# Mutations in a minibinder directed at a PadR-domain protein

## The starting design

The starting design was a 66-residue minibinder, modelled against the transcription regulator PadR N-terminal domain-containing protein.

Target sequence: MSKSDDKGYNTHPNGDSTDAQLVSHELQEFADLTAFQRDILQILSNEDDQEAYGLRTKRQLETLYGAEVNHGRLYPNLDQLVEEGLIAKSELDKRTNNYALTELAAELLDQRRAWERGEE

Starting binder: GLSSAERLRLQREVYKRANRVMDRLKAGELSGEDAAAFKAMFKAIGRKATDEALQEFLAFAERLLQ

A model of the two together, with the target as the first chain:
Amino acid sequence: MSKSDDKGYNTHPNGDSTDAQLVSHELQEFADLTAFQRDILQILSNEDDQEAYGLRTKRQLETLYGAEVNHGRLYPNLDQLVEEGLIAKSELDKRTNNYALTELAAELLDQRRAWERGEE
Amino acid sequence: GLSSAERLRLQREVYKRANRVMDRLKAGELSGEDAAAFKAMFKAIGRKATDEALQEFLAFAERLLQ
Repeated sequence: MSKSDDKGYNTHPNGDSTDAQLVSHELQEFADLTAFQRDILQILSNEDDQEAYGLRTKRQLETLYGAEVNHGRLYPNLDQLVEEGLIAKSELDKRTNNYALTELAAELLDQRRAWERGEE
Repeated sequence: GLSSAERLRLQREVYKRANRVMDRLKAGELSGEDAAAFKAMFKAIGRKATDEALQEFLAFAERLLQ
């Protein structure tokens, strides 16, 4: 009976959980991505296994924009997302790069969708 | 155990190192034993990996990248 009654500065929880705070730094990093980079993450999140080859990602972006997305724009942005740890590159097959959403990136997208719908 | 946020951050670092080790694997820069070990351990670090498996992978990958 003493656990959650909280005291002092320790009046917690008030509805905003520690879990929300624990990802807030990464939410700022997510907000600092370009719209193109966020669209890449969204497209990957829509795939059944949250992964796709680069060519499929390109085609899905082109469908979204109704315009060509050239190789020289797409692949440096994929590489940057890999470097940031928001997608992971699978090269075990050796012929093409498969890109998968990391669990952090999936969580960030889920939080953004919940916020956009007012679901918090 | 790790908190949820600590686990997400650990997975992030694990995948960043895994990608760099994959680059070296493709360049032929790993011994056959290290290549086989990396491939096996990489398959074990999926969504259901324990925190300990992730930590073990991170230490292994960091040794390979030294």

All structures were computed, and the effect of each mutation was inferred from the predicted complex rather than measured.

Binder helix 1 supplied most of the interface. Its N-terminal part faced an acidic, largely helical surface, where R9 and R12 formed salt bridges with target E26 and E29, and L8 and Q11 met target E103. Further along, Y15, N19 and M22 lay against the target around a strand spanning I87 to K89. From helix 2, binder K39 and F42 rested on L92 in the target loop that follows this strand. Each round was built on, and compared with, the best design so far, termed the template.

## The target strand, the L92 loop and the flanking helices

In round 1, Y15N and N19G together sharply reduced predicted binding. Binder Y15 had covered target A88 and T102, and N19 had touched V82, but the variant could not be placed reliably. Losing an aromatic surface and putting a flexible glycine into a helix could each be costly, and the pair did not distinguish between them.

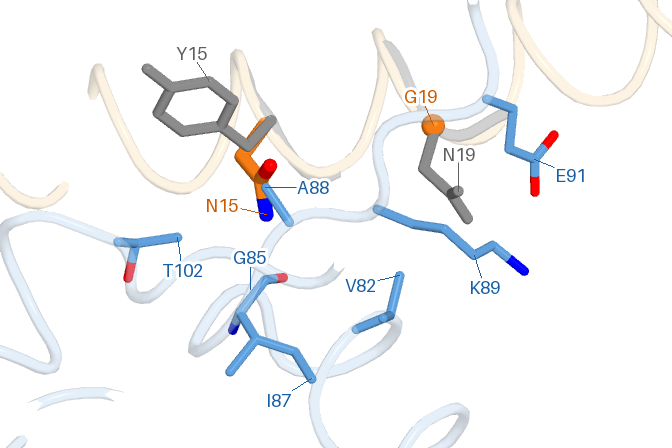
Y15N and N19G laid onto the earlier pose near target V82, A88 and T102, with old side chains in gray, new ones in orange and target residues in blue. Each close-up shows one of several predicted models, with close polar atoms joined by dashes; the text follows the consensus of the predictions, so the two can differ.

Round 2 tested K39R, which ranked far worse. The lysine had leaned on target L92, whereas arginine left the binding mode uncertain. Since the charge was conserved, the broader guanidinium group may have fitted poorly beside this leucine.

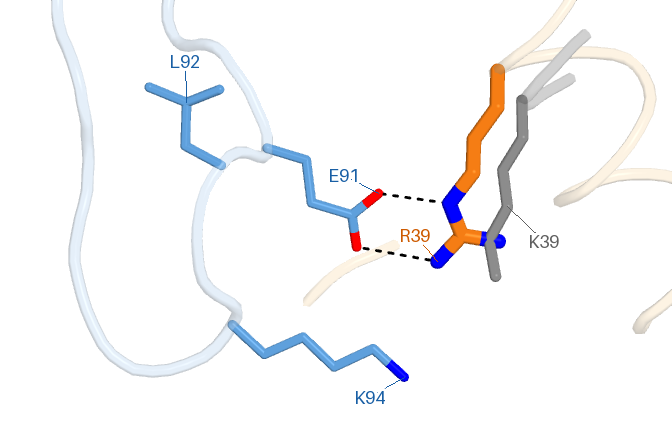
K39R beside target E91, L92 and K94.

The round 3 pair, L8V and K39F, had a strongly negative predicted effect, and no dependable complex emerged. Binder L8 had reached target E103, L104 and E107, a span that the shorter, β-branched valine might not cover. Phenylalanine, like arginine before it, replaced the slender lysine next to target L92 with a bulkier group. Either mutation could have been responsible.

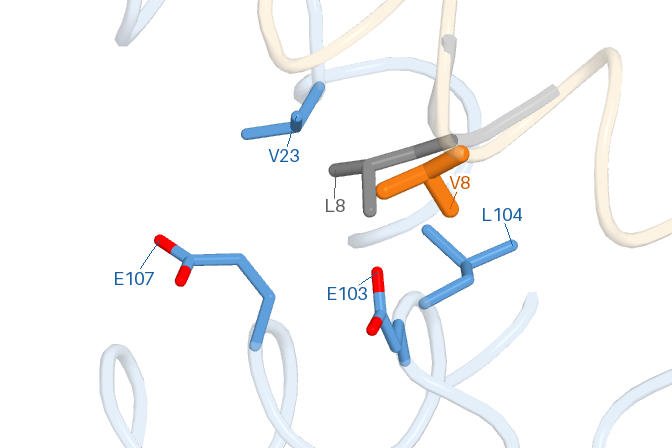
L8V laid onto the earlier pose near target E103, L104 and E107.

In round 4, Y15F with K48G improved predicted binding, and both entered the template. F15 kept the tyrosine's contacts with target A88 and T102, suggesting that the ring sufficed without its hydroxyl. Binder position 48, in a loop, had no persistent target contact as either residue, while binder A5 gained one with target D19. These small differences did not clearly explain the gain or assign it to one mutation.

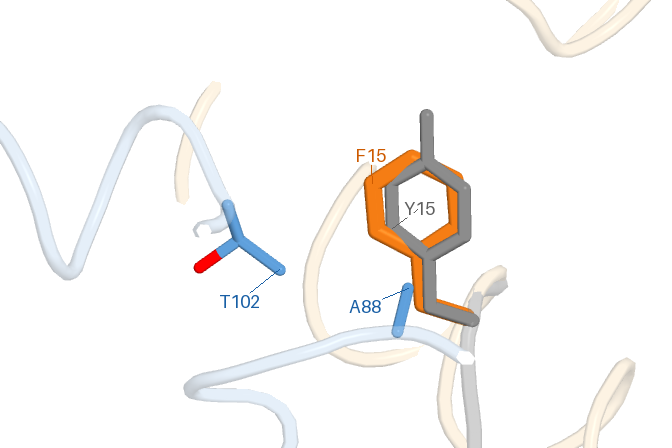
Y15F against target A88 and T102.

Round 5 combined E6V and N19M, which underperformed badly in silico. Binder E6 had only grazed target L22, and N19 had sat against V82. With no trustworthy placement for the variant, the cause remained open, although methionine would have made position 19 longer and removed its hydrogen-bonding amide.

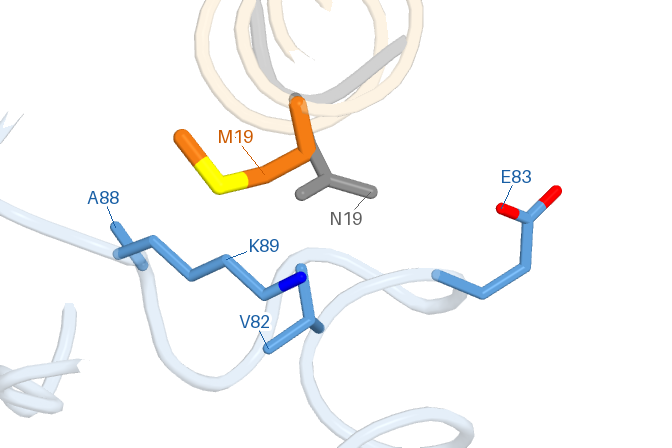
N19M laid onto the earlier pose near target V82, E83, A88 and K89.

For M22F and K26S in round 6, the predicted effect was markedly negative. In the template, binder M22 contacted target K89 and L92, and K26 hydrogen-bonded to N97. The variant's position was unresolved. Serine was probably too short to replace the lysine's bond, but the phenylalanine's share of the loss could not be separated.

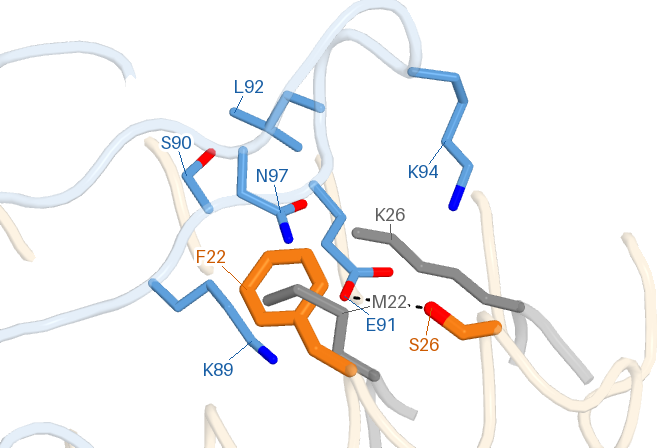
M22F and K26S near target K89, L92 and N97.

Round 7 introduced N19L and F42V, which were expected to reduce affinity greatly. The contacts of N19 with target V82, and of F42 with target S90 and L92, gave way to an ill-defined complex. Leucine resembles asparagine in size but has no side-chain hydrogen-bonding groups, and valine offers much less surface than phenylalanine. Either loss might have mattered.

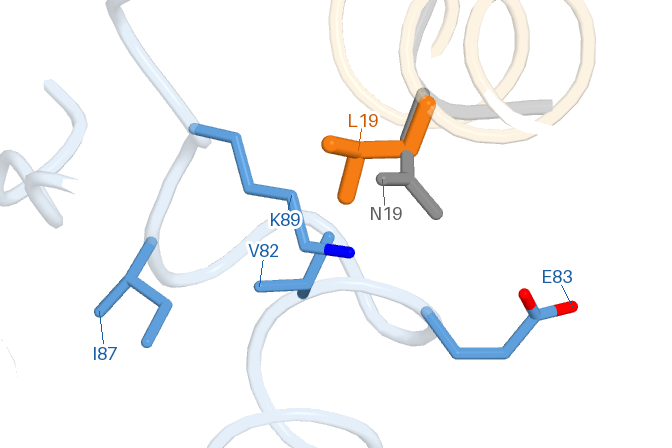
N19L laid onto the earlier pose near target V82, I87 and K89.

R9D and F42H, in round 8, ranked much worse and yielded no reliable arrangement. Binder R9 had touched target L22 and formed a salt bridge with E26, so aspartate would have set like charges near each other. Histidine simultaneously put a smaller, more polar ring beside target L92. Both were plausible liabilities.

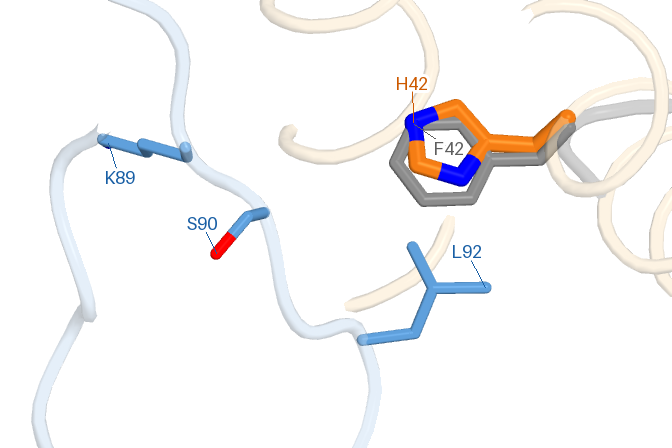
F42H laid onto the earlier pose near target K89, S90 and L92.

## The acidic surface around target E84 and E103

In round 9, K16Y alone reduced predicted binding substantially. The lysine had lain over target E84 and G85, and the tyrosine variant could not be positioned with any certainty. A flexible, positive side chain probably suited this acidic edge better than a rigid, neutral ring.

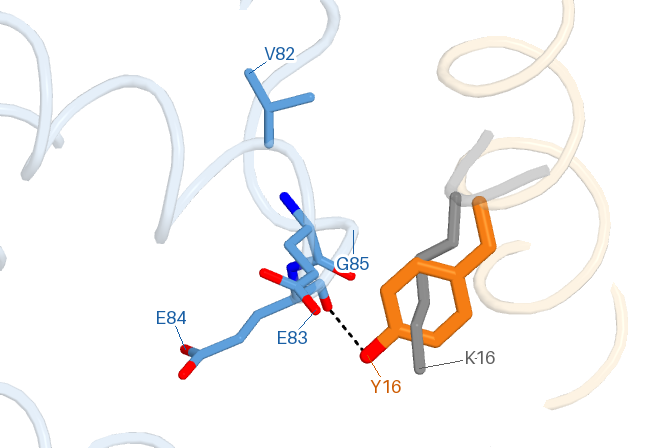
K16Y beside target E83, E84 and G85.

Round 10 made Q11R, with a large negative predicted effect. Binder Q11 had contacted target E103, and although arginine might seem a natural partner for glutamate, no credible complex resulted. Charge complementarity was apparently insufficient, perhaps because the longer side chain did not fit.

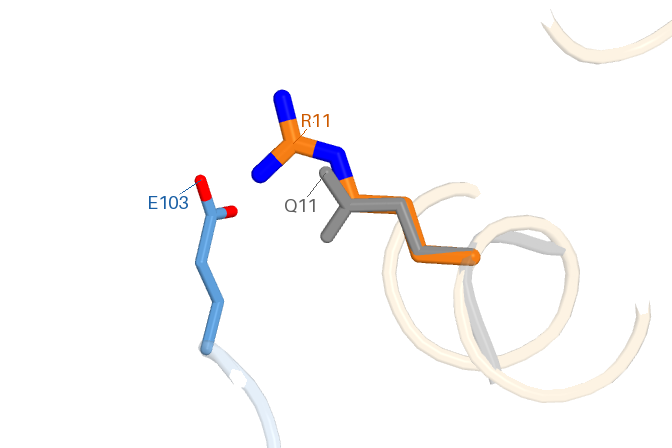
Q11R laid onto the earlier pose beside target E103.

In round 11, R12N with M22Y fell far below the template in silico, leaving the binding mode undetermined. Binder R12 had made a salt bridge with target E29, a hydrogen bond to the E84 backbone, and contacts with G85 and L104. Asparagine has neither the charge nor the reach for this combination. M22Y also changed the side chain facing target K89 and L92.

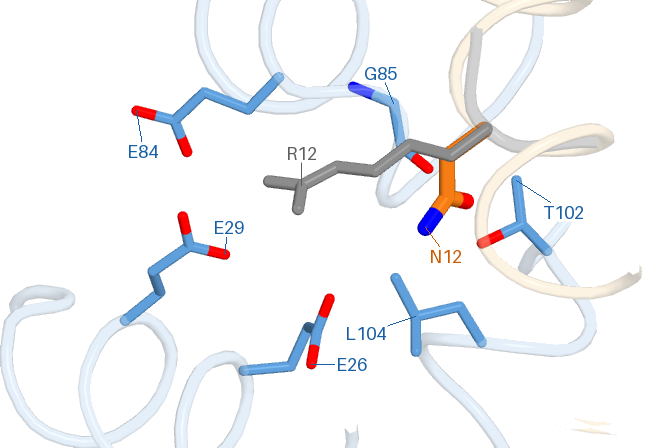
R12N laid onto the earlier pose near target E29, E84, G85 and L104.

## The target loops and the binder's N-terminal end

Round 12 tested M22Y by itself, which improved predicted binding and was carried forward. Y22 retained the methionine's contacts with target K89 and L92, added E91, and hydrogen-bonded to the E91 backbone and to N97. Tyrosine thus appeared to suit a loop offering both nonpolar surface and polar partners. Binder N19 also gained hydrogen bonds to the target backbone at V82, I87 and K89, although A5 lost a backbone bond to target D19. This result implicated R12N in the previous round's decline.

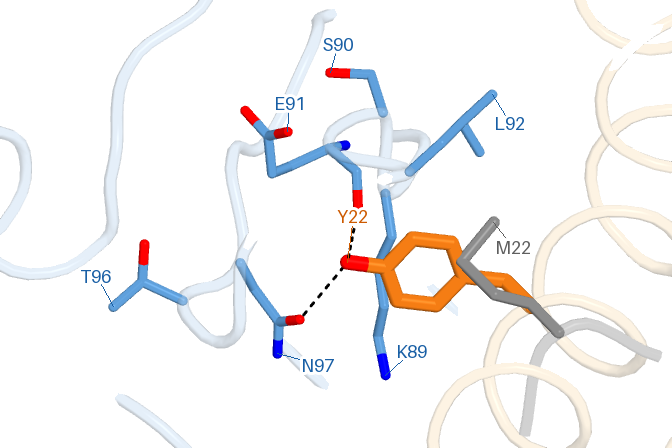
M22Y among target K89, E91, L92 and N97.

S3P and G46I followed in round 13 and ranked far worse. Neither binder loop position had engaged the target consistently. P3 now touched target E107, while I46 met A100 and formed a backbone hydrogen bond with E103. However, the binder lost its contact from L8 to E103, its salt bridge from R9 to E26, and its bond from N19 to the K89 backbone. The new contacts, including a bridge from R12 to target E26, apparently did not compensate.

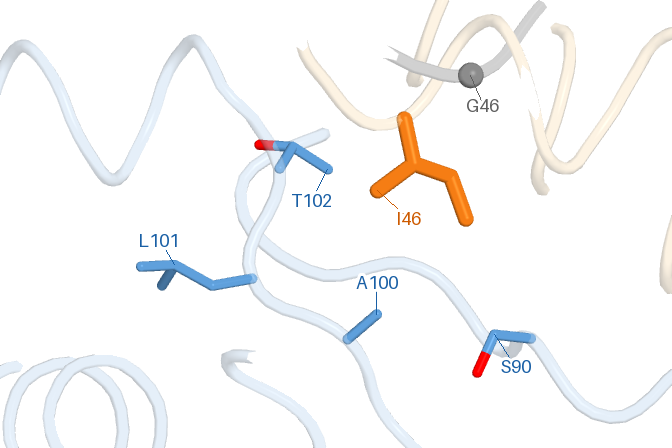
G46I near target S90, A100, L101 and T102.

Round 14 paired S3P with S4L, and predicted binding was greatly reduced. The serines had lacked stable target contacts; P3 merely brushed target D19, and L4 found no lasting partner. Despite new hydrogen bonds from binder Q11, Y22 and R47, N19 lost its bonds to the backbone of target V82, I87 and K89. That loss may have contributed, though how such distant mutations caused it was unclear.

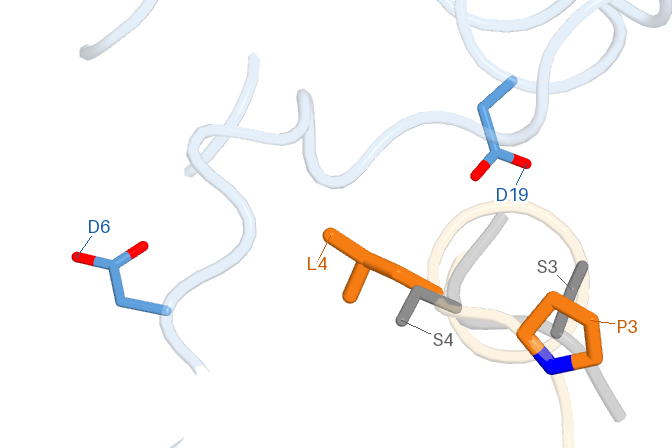
S3P and S4L near target D6 and D19.

G1Q and Q11M, in round 15, underperformed the template in silico. Binder position 1 stayed out of regular contact. M11 touched target E103 and L104 but could not keep the glutamine's hydrogen bond to E103. The binder shifted, and R12 gained salt bridges with target E26 and E84, while L8 left E103, F15 left A88, and N19 lost its bond to K89. Q11M was the likelier cause, but it was not isolated.

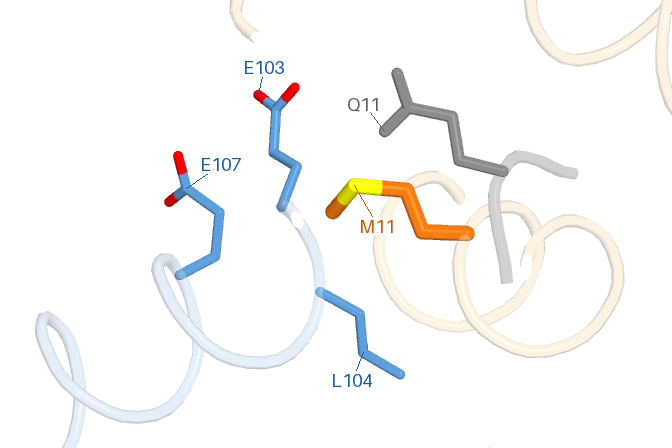
Q11M near target E103, L104 and E107.

In round 16, A5G and E6Q had a positive predicted effect and joined the template. Binder A5 had rested against target L22, whereas G5 hydrogen-bonded through its backbone to D19, which S3 now also touched. Q6 came lightly against target D19 and L22, where E6 had made no sustained contact. R12 exchanged its salt bridge with target E29 for bridges with E26 and E84, while R9 lost its bridge to E26 and L8 its contact with E103. Removing a methyl group and a negative charge may have eased the approach to acidic D19, but neither mutation was tested alone.

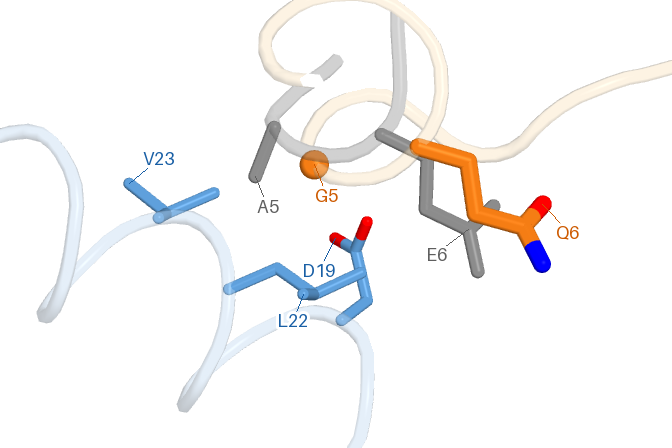
A5G and E6Q near target D19, L22 and V23, with the old binder laid onto the new pose.

Round 17 combined R12I and N19T, which were expected to reduce affinity severely. The variant had no well-supported placement. Isoleucine could not reproduce R12's salt bridges with target E26 and E84, and threonine was probably too short to maintain N19's bonds to the backbone of target V82, I87 and K89. Their separate contributions were unknown.

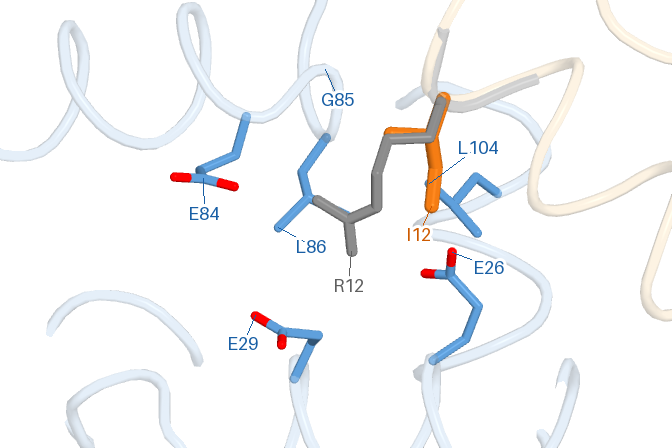
R12I laid onto the earlier pose near target E26, E29, E84 and L104.

## The final interface

The best design came from round 16 and carried A5G, E6Q, Y15F, M22Y and K48G. It ranked far better than the start, with a confidently predicted interface.

Final binder: GLSSGQRLRLQREVFKRANRVYDRLKAGELSGEDAAAFKAMFKAIGRGATDEALQEFLAFAERLLQ

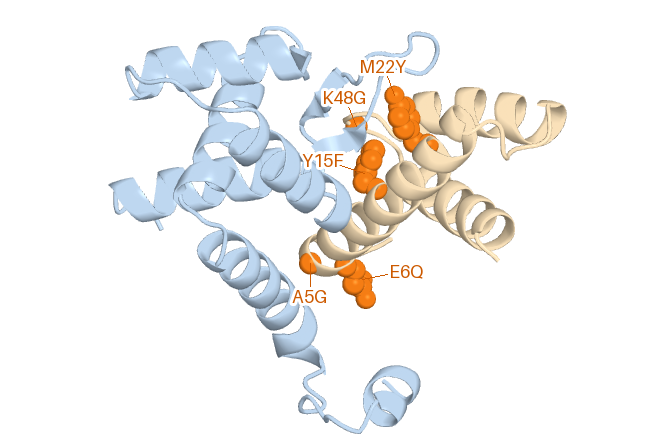
The final complex, with the target in pale blue, the binder in pale orange and the side chains that differ from the start as orange spheres.

The predictions favored a binder helix that brings long, positive side chains to the target's acidic surface, with R12 at target E26 and E84, K16 at E84, and R7 at E103. Beside these, leucine at binder position 8 covered target L104, and neutral glutamine at 11 was preferred to arginine. Near target D19, the favored combination was small, uncharged residues at 3 and 5 with glutamine at 6.

Along the target strand, the models favored an aromatic ring at binder position 15, over A88 and T102, and asparagine at 19 to bond with the target backbone. The L92 loop was best served by tyrosine at 22, lysines at 26 and 39, and phenylalanine at 42. In the final model, K26 bonded to that loop's backbone, K39 paired with target D93, and binder D23 paired with target K89.

The clearest mutations to avoid were K39R, K16Y, Q11R and, by comparison with M22Y alone, R12N. Every replacement of N19 or F42, and proline at 3, also accompanied a large predicted loss, though always alongside a second mutation.